# Editing a nanobody against an MmcQ/YjbR family protein

The binder covers a patch of helices and adjoining loops on a bacterial MmcQ/YjbR family DNA-binding protein, where hydrophobic side chains lie among charged ones. All structures and outcomes here are model predictions, not laboratory measurements.

Target sequence: MATRKLSLATIRRTVSALPGVEEGTSYGTPAWRYKGKLLARLHQDGRSVVLKVGNETRDHLLQAGSDTFFITDHYVSYPMVLARVDRLSAVDLKKLLLRAIETTQR

Starting nanobody: QVQLVETGGGLVQPGGSLRLSCTASGFDFDSFFRTWYRQAPGKQRELVAVINTGDGSTNYTDSVRGRFTISRDNTKNMVYLQMNSLKPEDTAVYYCNVLLNTSWGQGTQVTVSS

Predicted starting complex, target first:
């Protein structure tokens, strides 16, 4: 597969291929957990994915983020970043989720 | 795994221009994000510019906004940094990278001096 923008189906395919990741819900939207810890969820806006990547990675992504990576006031104190699904590839999402898993293993 | 080659640096007078080039290869080739960083002696590496190759959007650190332009040539898989109105404080080794990659190329030296 060449580069392809995210869709919900592609997100689910990408996430479900990661060992040990389970899908559930959080606040009425799909959410994905590793060993019971949240990795990611769809945001209620229908346009963003919330990624628990840790503060260091979040700060890096916000600096690099153009219009893709952002936070809202709700997330200021959480180690999470939001990303516009229409501006990510599946390859990008996989890299972000592997970073999130790596961070939880400490 | 990702191989990064930066070229195009040199010595230039204040107000001058340079164009840097970046080749990135490896499994991360399909990632949308390409970045330029720079590191002056004794300082931490800092972000300069980013392009999202999926939609063409860009962002810049404030100190270079309006003077530097990041761009790409998808046919050659090249990313460029056009640097105009160069200032002595732009003197640094410039590096390109891709999203979340922790390996760095050799960089290319840019020296702006009167």
């Amino acid at each position: 597969m060449a580069t392809r923008k995210l869709s919900l189906a592609t997100i689910r395919r990408t996430v479900s291929a990661l060992p040990g990741v389970e899908e559930g819900t959080s606040y009425g939207t799909p959410a994905w957990r590793y060993k019971g810890k949240l990795l990611a969820r769809l945001h209620q806006d229908g346009r963003s994915v919330v990624l628990k990547v840790g503060n260091e990675t979040r700060d890096h992504l916000l600096q690099a983020g153009s219009d893709t990576f952002f936070i809202t006031d709700h997330y200021v104190s959480y180690p999470m970043v939001l990303a516009r699904v229409d501006r990510l590839s599946a390859v990008d999402l996989k890299k972000l989720l592997l970073r999130a898993i790596e961070t939880t293993q400490r | 795994q990702v191989q990064l080659v930066e070229t195009g640096g040199g010595l230039v007078q204040p107000g001058g221009s340079l164009r840097l080039s970046c080749t990135a290869s490896g499994f991360d080739f399909d990632s949308f994000f390409r970045t330029w960083y720079r590191q002056a002696p004794g300082k931490q590496r800092e972000l300069v510019a980013v392009i999202n190759t999926g939609d063409g959007s860009t962002n810049y650190t404030d100190s270079v906004r309006g003077r530097f332009t990041i761009s790409r040539d998808n046919t050659k898989n090249m990313v460029y940094l056009q640097m105009n109105s160069l200032k002595p404080e732009d003197t640094a080794v410039y590096y390109c990278n891709v999203l979340l990659n922790t390996s760095w190329g050799q960089g290319t030296q840019v020296t702006v001096s009167s």

Residues are numbered sequentially along each chain, not by an antibody scheme. Every edit is in the binder, whose CDR1, CDR2 and CDR3 loops all meet the target.

## Design 1: T58E

T58, in CDR2, has no lasting contact with the target. Compared with the starting nanobody, T58E is predicted to produce tighter binding, and it is carried forward.

The glutamate makes no lasting contact either, and binder N52 loses a hydrogen bond to target T68, so the contacts do not explain the gain.

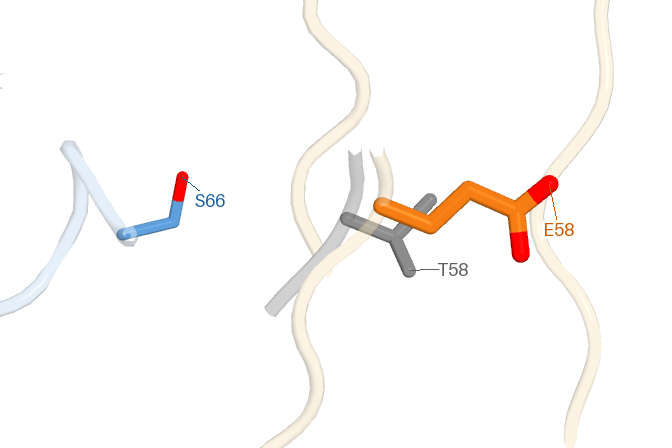
T58E near target S66, with the old side chain gray, the new one orange and target residues blue. In every panel, a dashed line is a polar contact in that particular model; the text goes by what most predictions agree on, which may be fewer bonds.

## Design 2: L99F and L100W

In CDR3, L99 rests against target D92 and makes a backbone hydrogen bond to K95, while L100 lies against target K95 and L96. With both edits, the binder's predicted hold loosens sharply, and the pair is dropped.

The model cannot place this binder reliably. Two larger aromatic side chains may be more than this surface can accommodate.

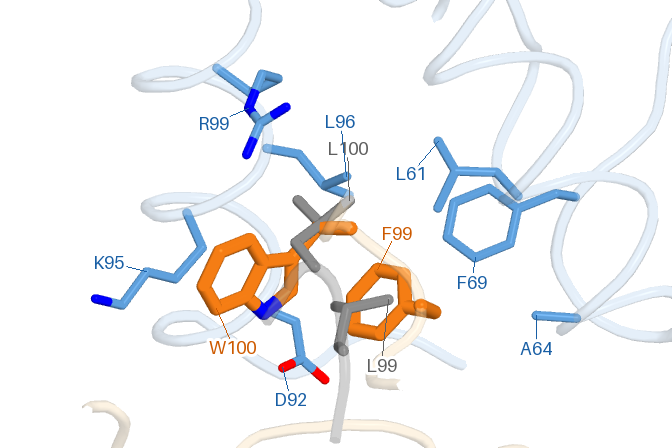
L99F and L100W with target L61, F69, K95 and L96.

## Design 3: S31L, D55N and L99N

S31 in CDR1 hydrogen-bonds to target D92 and K95, D55 in CDR2 forms a salt bridge with target R87, and L99 meets target D92 and K95. The variant is predicted to bind much worse and is set aside.

No dependable pose emerges. The edits remove a hydroxyl, a charge and a hydrophobic side chain at once, so none can be singled out.

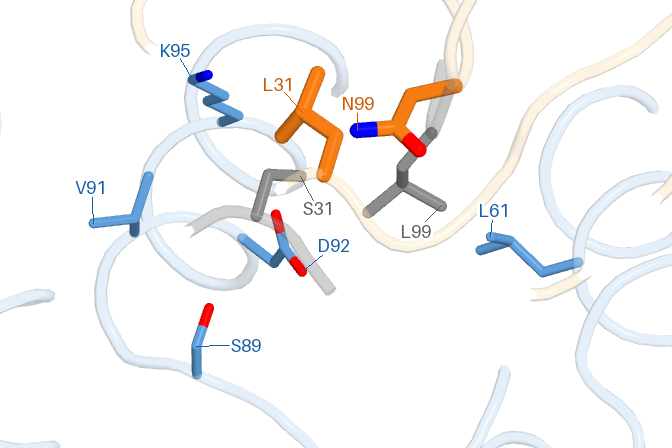
S31L and L99N with target L61, D92 and K95.

## Design 4: F32Y and D55V

F32 in CDR1 lies along target R87, L88 and S89, with a backbone hydrogen bond to D92. D55 pairs with target R87. The model's output for these edits is improved binding, and both are kept.

Y32 retains the phenylalanine's contacts, V55 leans against target R87, and binder S57 gains a hydrogen bond to target D67. The salt bridge appears dispensable, perhaps because exposed charge pairs compete with water and arginine also offers a nonpolar stem. Either edit could account for the gain.

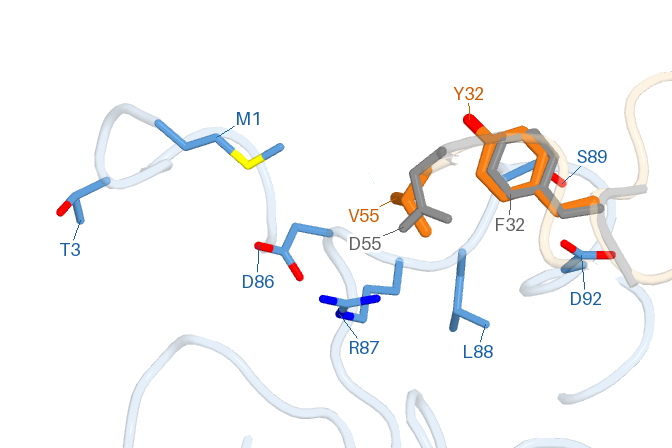
F32Y and D55V with target R87, L88, S89 and D92.

## Design 5: G54N and T102N

Neither G54 in CDR2 nor T102 in CDR3 touches the target consistently. This variant is likely to bind far less avidly than the best design so far, and it is not kept.

N54 hydrogen-bonds to the backbone of target R4, and N102 grazes target R99. These added contacts do not account for the loss.

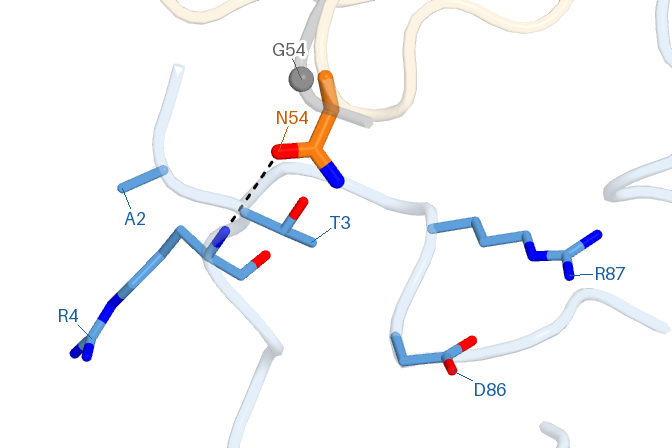
G54N with target T3, R4 and R87.

## Design 6: F27R, R34N and G54N

In CDR1, F27 only brushes target K95. R34 in the same loop and G54 in CDR2 have no regular partner. Together the edits produce tighter predicted binding, and all three join the best design so far.

This time N54 hydrogen-bonds to the backbone of target R87 and touches S89, while R27 and N34 make no lasting contact. Binder D30 gains a salt bridge with target K95 but loses a backbone bond to S89, and binder Y32 trades target R87 for V91. CDR1 may be settling more favorably. G54N has now appeared in both a loss and a gain, so its own contribution is unclear.

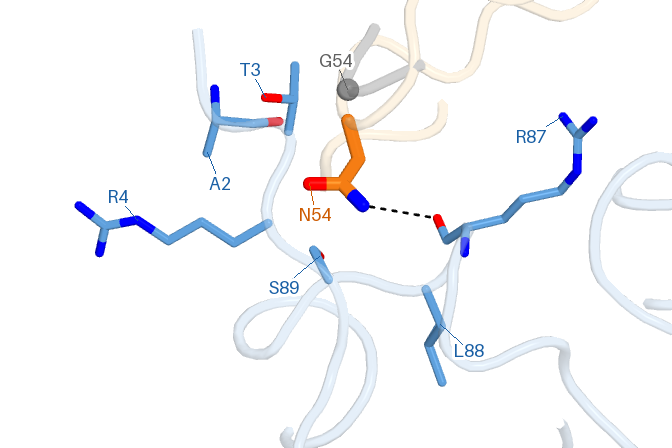
G54N with target R87, L88 and S89.

## Design 7: L100N

L100 lies against target K95 and L96. With L100N, the modelled hold on the target loosens greatly, so leucine stays.

N100 touches target L96 and R99 but leaves K95, and binder F33 loses contact with target D92. A polar amide is probably a poor substitute for leucine against a lysine stem and another leucine.

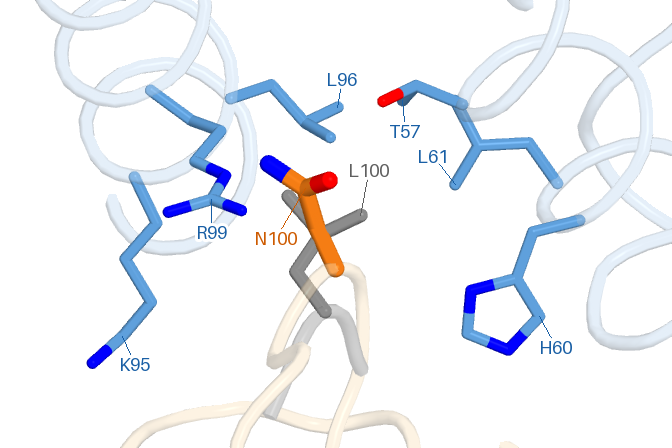
L100N with target K95, L96 and R99.

## Design 8: N52F, T53Y and L99I

N52 in CDR2 hydrogen-bonds to target D67, T68 and the backbone of R87, while T53 has no regular partner. L99 now sits against target L61 and F69, keeping its backbone bond to K95. The variant is expected to bind much worse and is discarded.

Its placement is uncertain. Phenylalanine cannot make the hydrogen bonds of N52, a plausible cause, though the other edits may contribute.

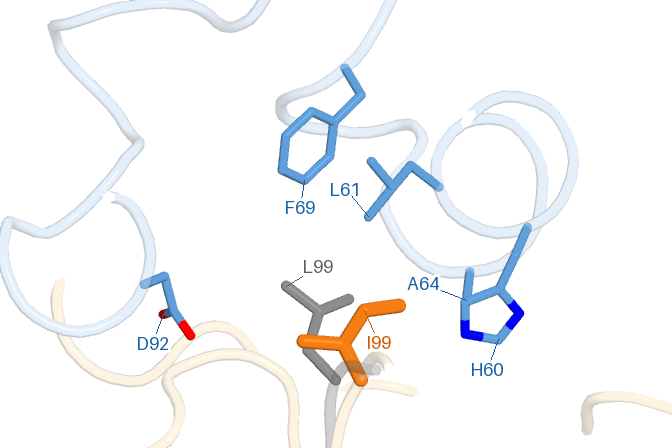
L99I with target L61, F69 and D92, with the variant laid onto the earlier design's pose.

## Design 9: N52T and L99I

N52 links the target's two loop segments through D67, T68 and R87, and L99 covers target L61 and F69. The model reports severely impaired binding, and neither edit is kept.

Again there is no trustworthy pose. Threonine is polar but may be too short to replace the amide, and isoleucine branches closer to the backbone than leucine. Either change of shape could matter.

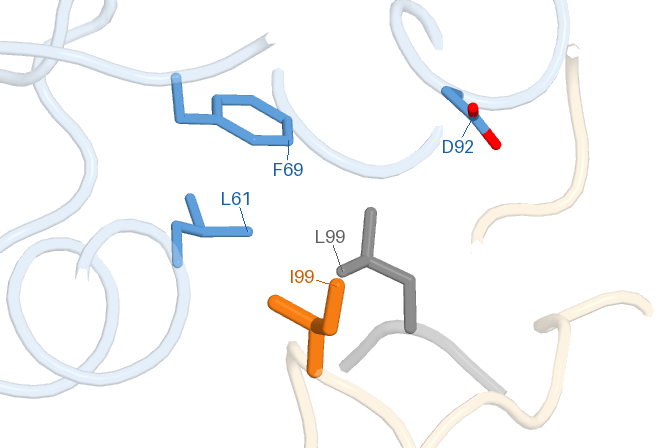
L99I with target L61, F69 and D92.

## Design 10: N59W

N59 in CDR2 makes only glancing contact with target S66. The N59W variant is likely to bind far less avidly than the best design so far, so asparagine remains.

W59 lies against target Q63 and A64 and hydrogen-bonds to the Q63 backbone. However, the pose shifts: binder D28 takes over the salt bridge with target K95 from D30, and binder Y32 leaves target V91. The large ring seems to win local contacts at the expense of the overall fit.

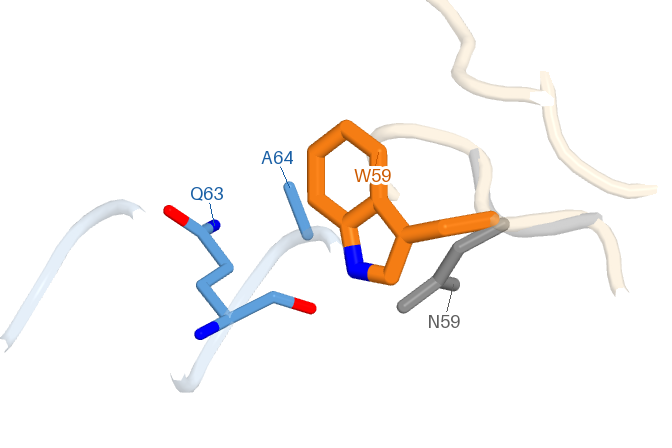
N59W with target Q63 and A64, with the old binder laid onto the new pose.

## Design 11: Y32F, F33Y and L100Y

Y32 touches target S89 and V91 and has a backbone bond to D92. F33 nestles among target G65, T68, F69 and D92, and L100 meets target K95 and L96. These edits produce much looser predicted binding and are dropped.

F32 and Y100 keep their predecessors' contacts, and Y33 adds hydrogen bonds to target D67 and T68. Meanwhile binder N52 loses its bonds to target T68 and R87, and binder L99 loses its bond to target K95. The hydroxyl of Y33 may compete with N52, though that edit is not isolated.

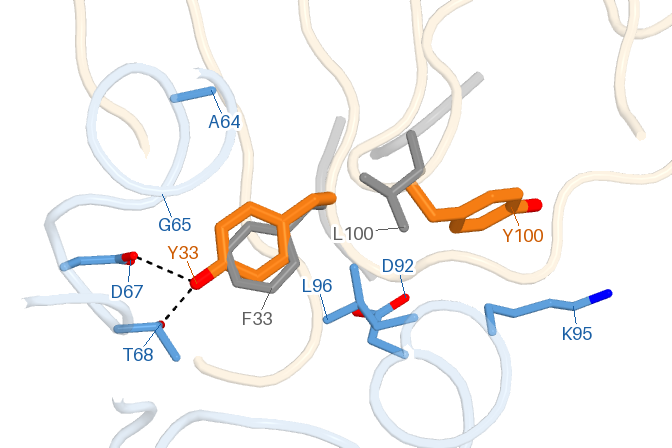
F33Y and L100Y with target D67, T68, K95 and L96.

## Design 12: T35S and N52F

T35 in CDR1 just reaches target A64, and N52 bonds to target D67, T68 and R87. With these edits, the computed hold loosens drastically, and the design is set aside.

The model finds no reliable arrangement. Losing the N52 amide seems a likelier cause than trimming a methyl group from a marginal contact.

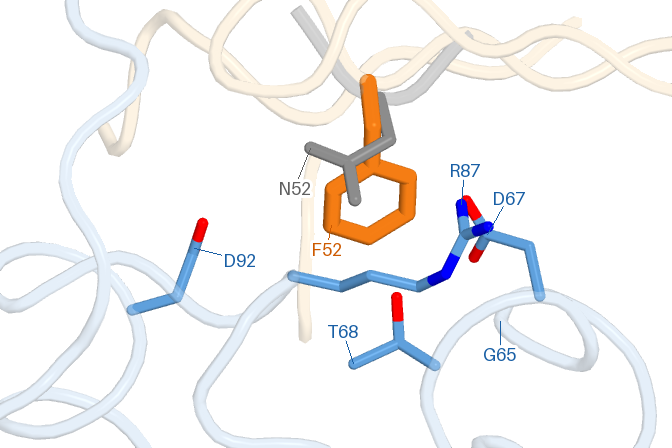
N52F with target D67, T68 and R87, with the variant laid onto the earlier design's pose.

## Design 13: Y32L, F33L and L99F

Y32 covers target S89 and V91, F33 meets target G65, T68, F69 and D92, and L99 meets target L61 and F69. The variant is predicted to bind far worse and goes no further.

L32 moves to target F69 and D92, L33 to A64 and G65, and F99 spreads across L61, F69, D92, K95 and L96. Binder S31 loses its bond to target D92, and binder N52 its bond to target R87. Redistributing bulk apparently disturbs these polar contacts, although others form.

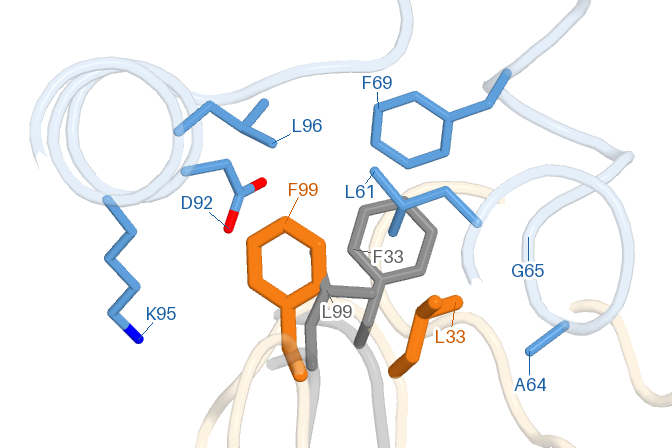
L99F and F33L with target L61, G65, F69 and D92.

## Design 14: V55I and L99F

V55 leans on target R87, while L99 touches target L61 and F69 and bonds to K95. The model predicts strongly impaired binding, so both edits are dropped.

I55 adds contact with target D67, and F99 again spreads out without the backbone bond to target K95. Binder N52 also loses its bond to target R87. Larger side chains touch more of the target here, but may push existing bonds out of place.

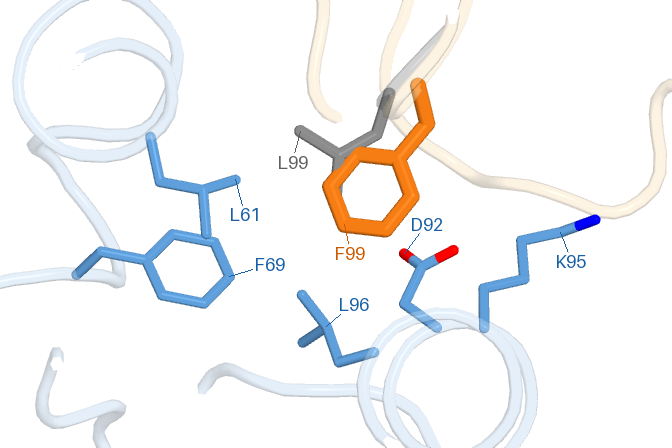
L99F with target L61, F69, K95 and L96.

## Design 15: N54V, V55D and L99F

N54 bonds to the backbone of target R87 and touches S89, V55 rests against target R87, and L99 lies on target L61 and F69. This variant is likely to bind much less avidly than the best design so far and is not kept.

The model gives no dependable placement. L99F is a recurring suspect, but losing the N54 amide or restoring the charge at position 55 could also matter.

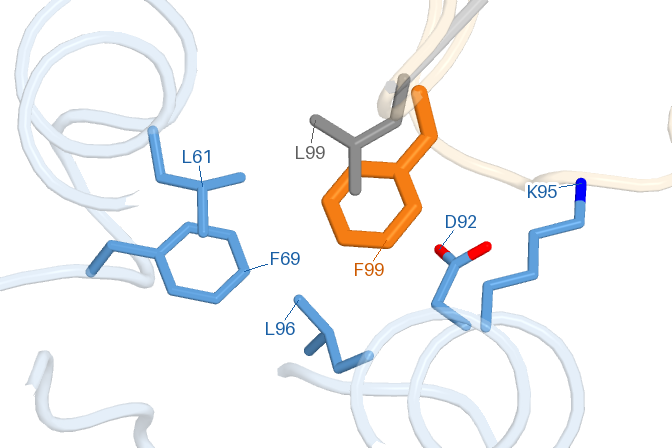
L99F with target L61, F69 and D92.

## Design 16: F33L

F33 contacts target G65, T68, F69 and D92. F33L produces looser predicted binding, and phenylalanine stays.

L33 reaches only target F69, and framework residue L47 of the binder loses target Q63. Leucine preserves the hydrophobic character but probably fills this space less well than a flat ring.

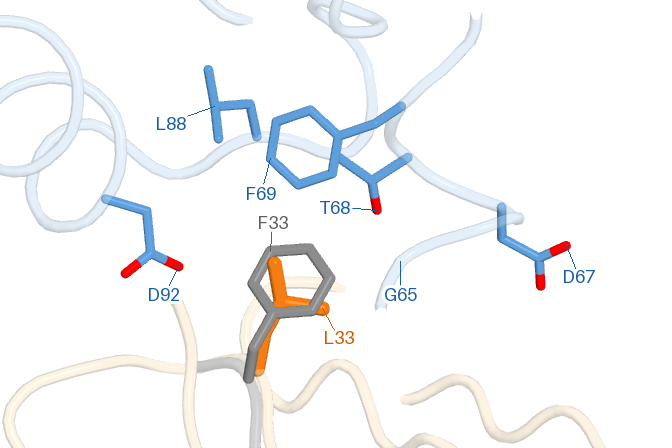
F33L with target G65, T68, F69 and D92.

## Design 17: D30V, N52Q and V55K

D30 forms a salt bridge with target K95, N52 bonds to target D67, T68 and R87, and V55 touches target R87. With all three edits, the expected hold loosens severely, and they are discarded.

No convincing pose is found. Valine cannot form the salt bridge, glutamine extends the amide by one carbon, and lysine brings positive charge toward an arginine. Any of these could be responsible.

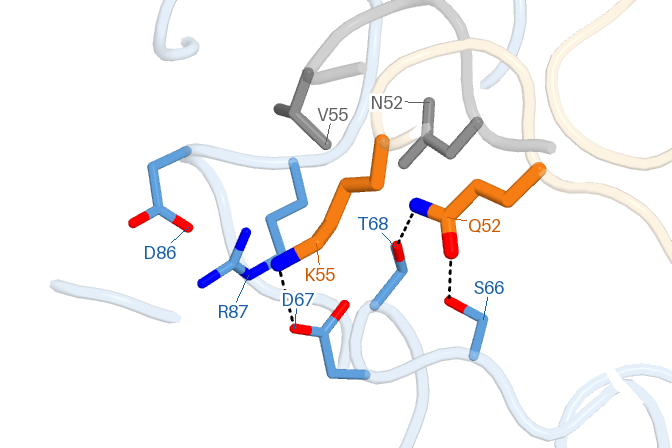
N52Q and V55K with target D67, T68 and R87.

## Design 18: F33Y and V50I

F33 sits among target G65, T68, F69 and D92, and V50 in CDR2 skims target A64. The variant is predicted to bind much worse, so neither edit is retained.

Y33 keeps most of the ring's contacts and hydrogen-bonds to target T68, while I50 meets A64 more fully. The contacts offer no clear explanation, though tyrosine at position 33 has now accompanied a large loss twice.

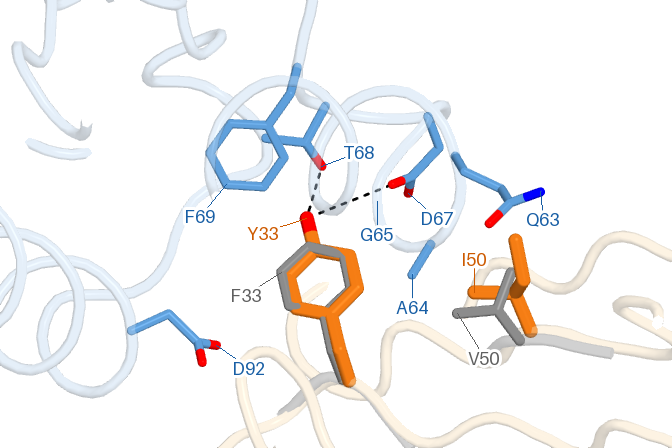
F33Y and V50I with target A64, T68 and F69.

## Design 19: T53K

T53 has no consistent target contact. The model's output for T53K is greatly impaired binding, and threonine remains.

K53 finds no partner either, yet binder D30 loses its salt bridge with target K95, and binder Y32 moves from target V91 toward R87 and L88. A similar rearrangement accompanied N59W, which suggests that CDR2 edits can indirectly unseat CDR1.

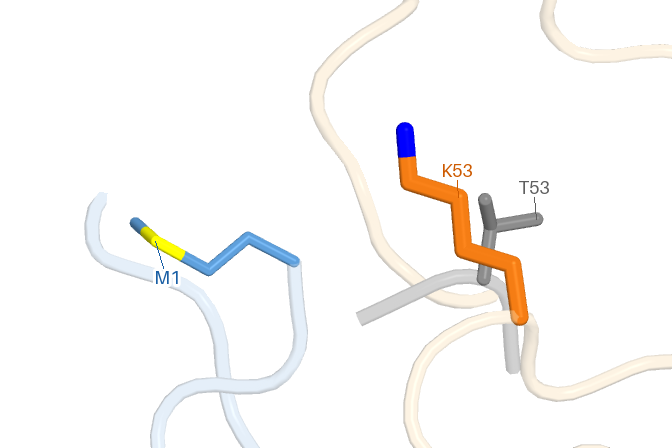
T53K near target M1.

## The final nanobody

The best design overall is design 6, which carries F27R, F32Y, R34N, G54N, D55V and T58E. It is predicted to bind far better than the starting nanobody, and the model is confident about its interface.

Final sequence: QVQLVETGGGLVQPGGSLRLSCTASGRDFDSYFNTWYRQAPGKQRELVAVINTNVGSENYTDSVRGRFTISRDNTKNMVYLQMNSLKPEDTAVYYCNVLLNTSWGQGTQVTVSS

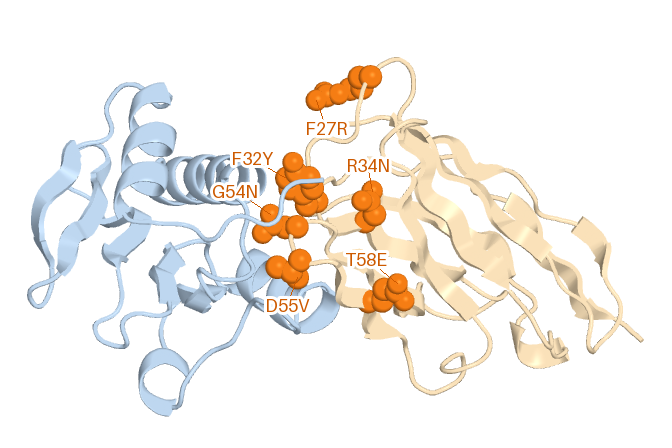
The final complex, with the target pale blue, the binder pale orange and side chains that differ from the start shown as orange spheres.

## What this target wants from a binder

The predictions favor a closely fitted hydrophobic center: phenylalanine at binder position 33 against target G65, T68, F69 and D92, leucine at 99 against L61 and F69, and leucine at 100 against K95 and L96. Single edits support the choices at 33 and 100. Every replacement at 99 fared poorly, but always alongside other edits.

Around this center, the predictions favor short polar side chains. Binder N52 bonds to target D67, T68 and the R87 backbone, and no design replacing it did well, though none changed it alone. Binder N54 also bonds to the target R87 backbone, S57 to D67 and S31 to D92, while an acidic residue at 30 pairs with K95. An aromatic ring at 32 covers target S89 and V91, and a small hydrophobic residue at 55 suffices against R87.

The predictions argue against a polar amide at 100, a smaller side chain at 33, tryptophan at 59 and lysine at 53, and more tentatively against tyrosine at 33 or aromatic rings in place of the CDR3 leucines. A new contact is of little value on this surface if it displaces those already there.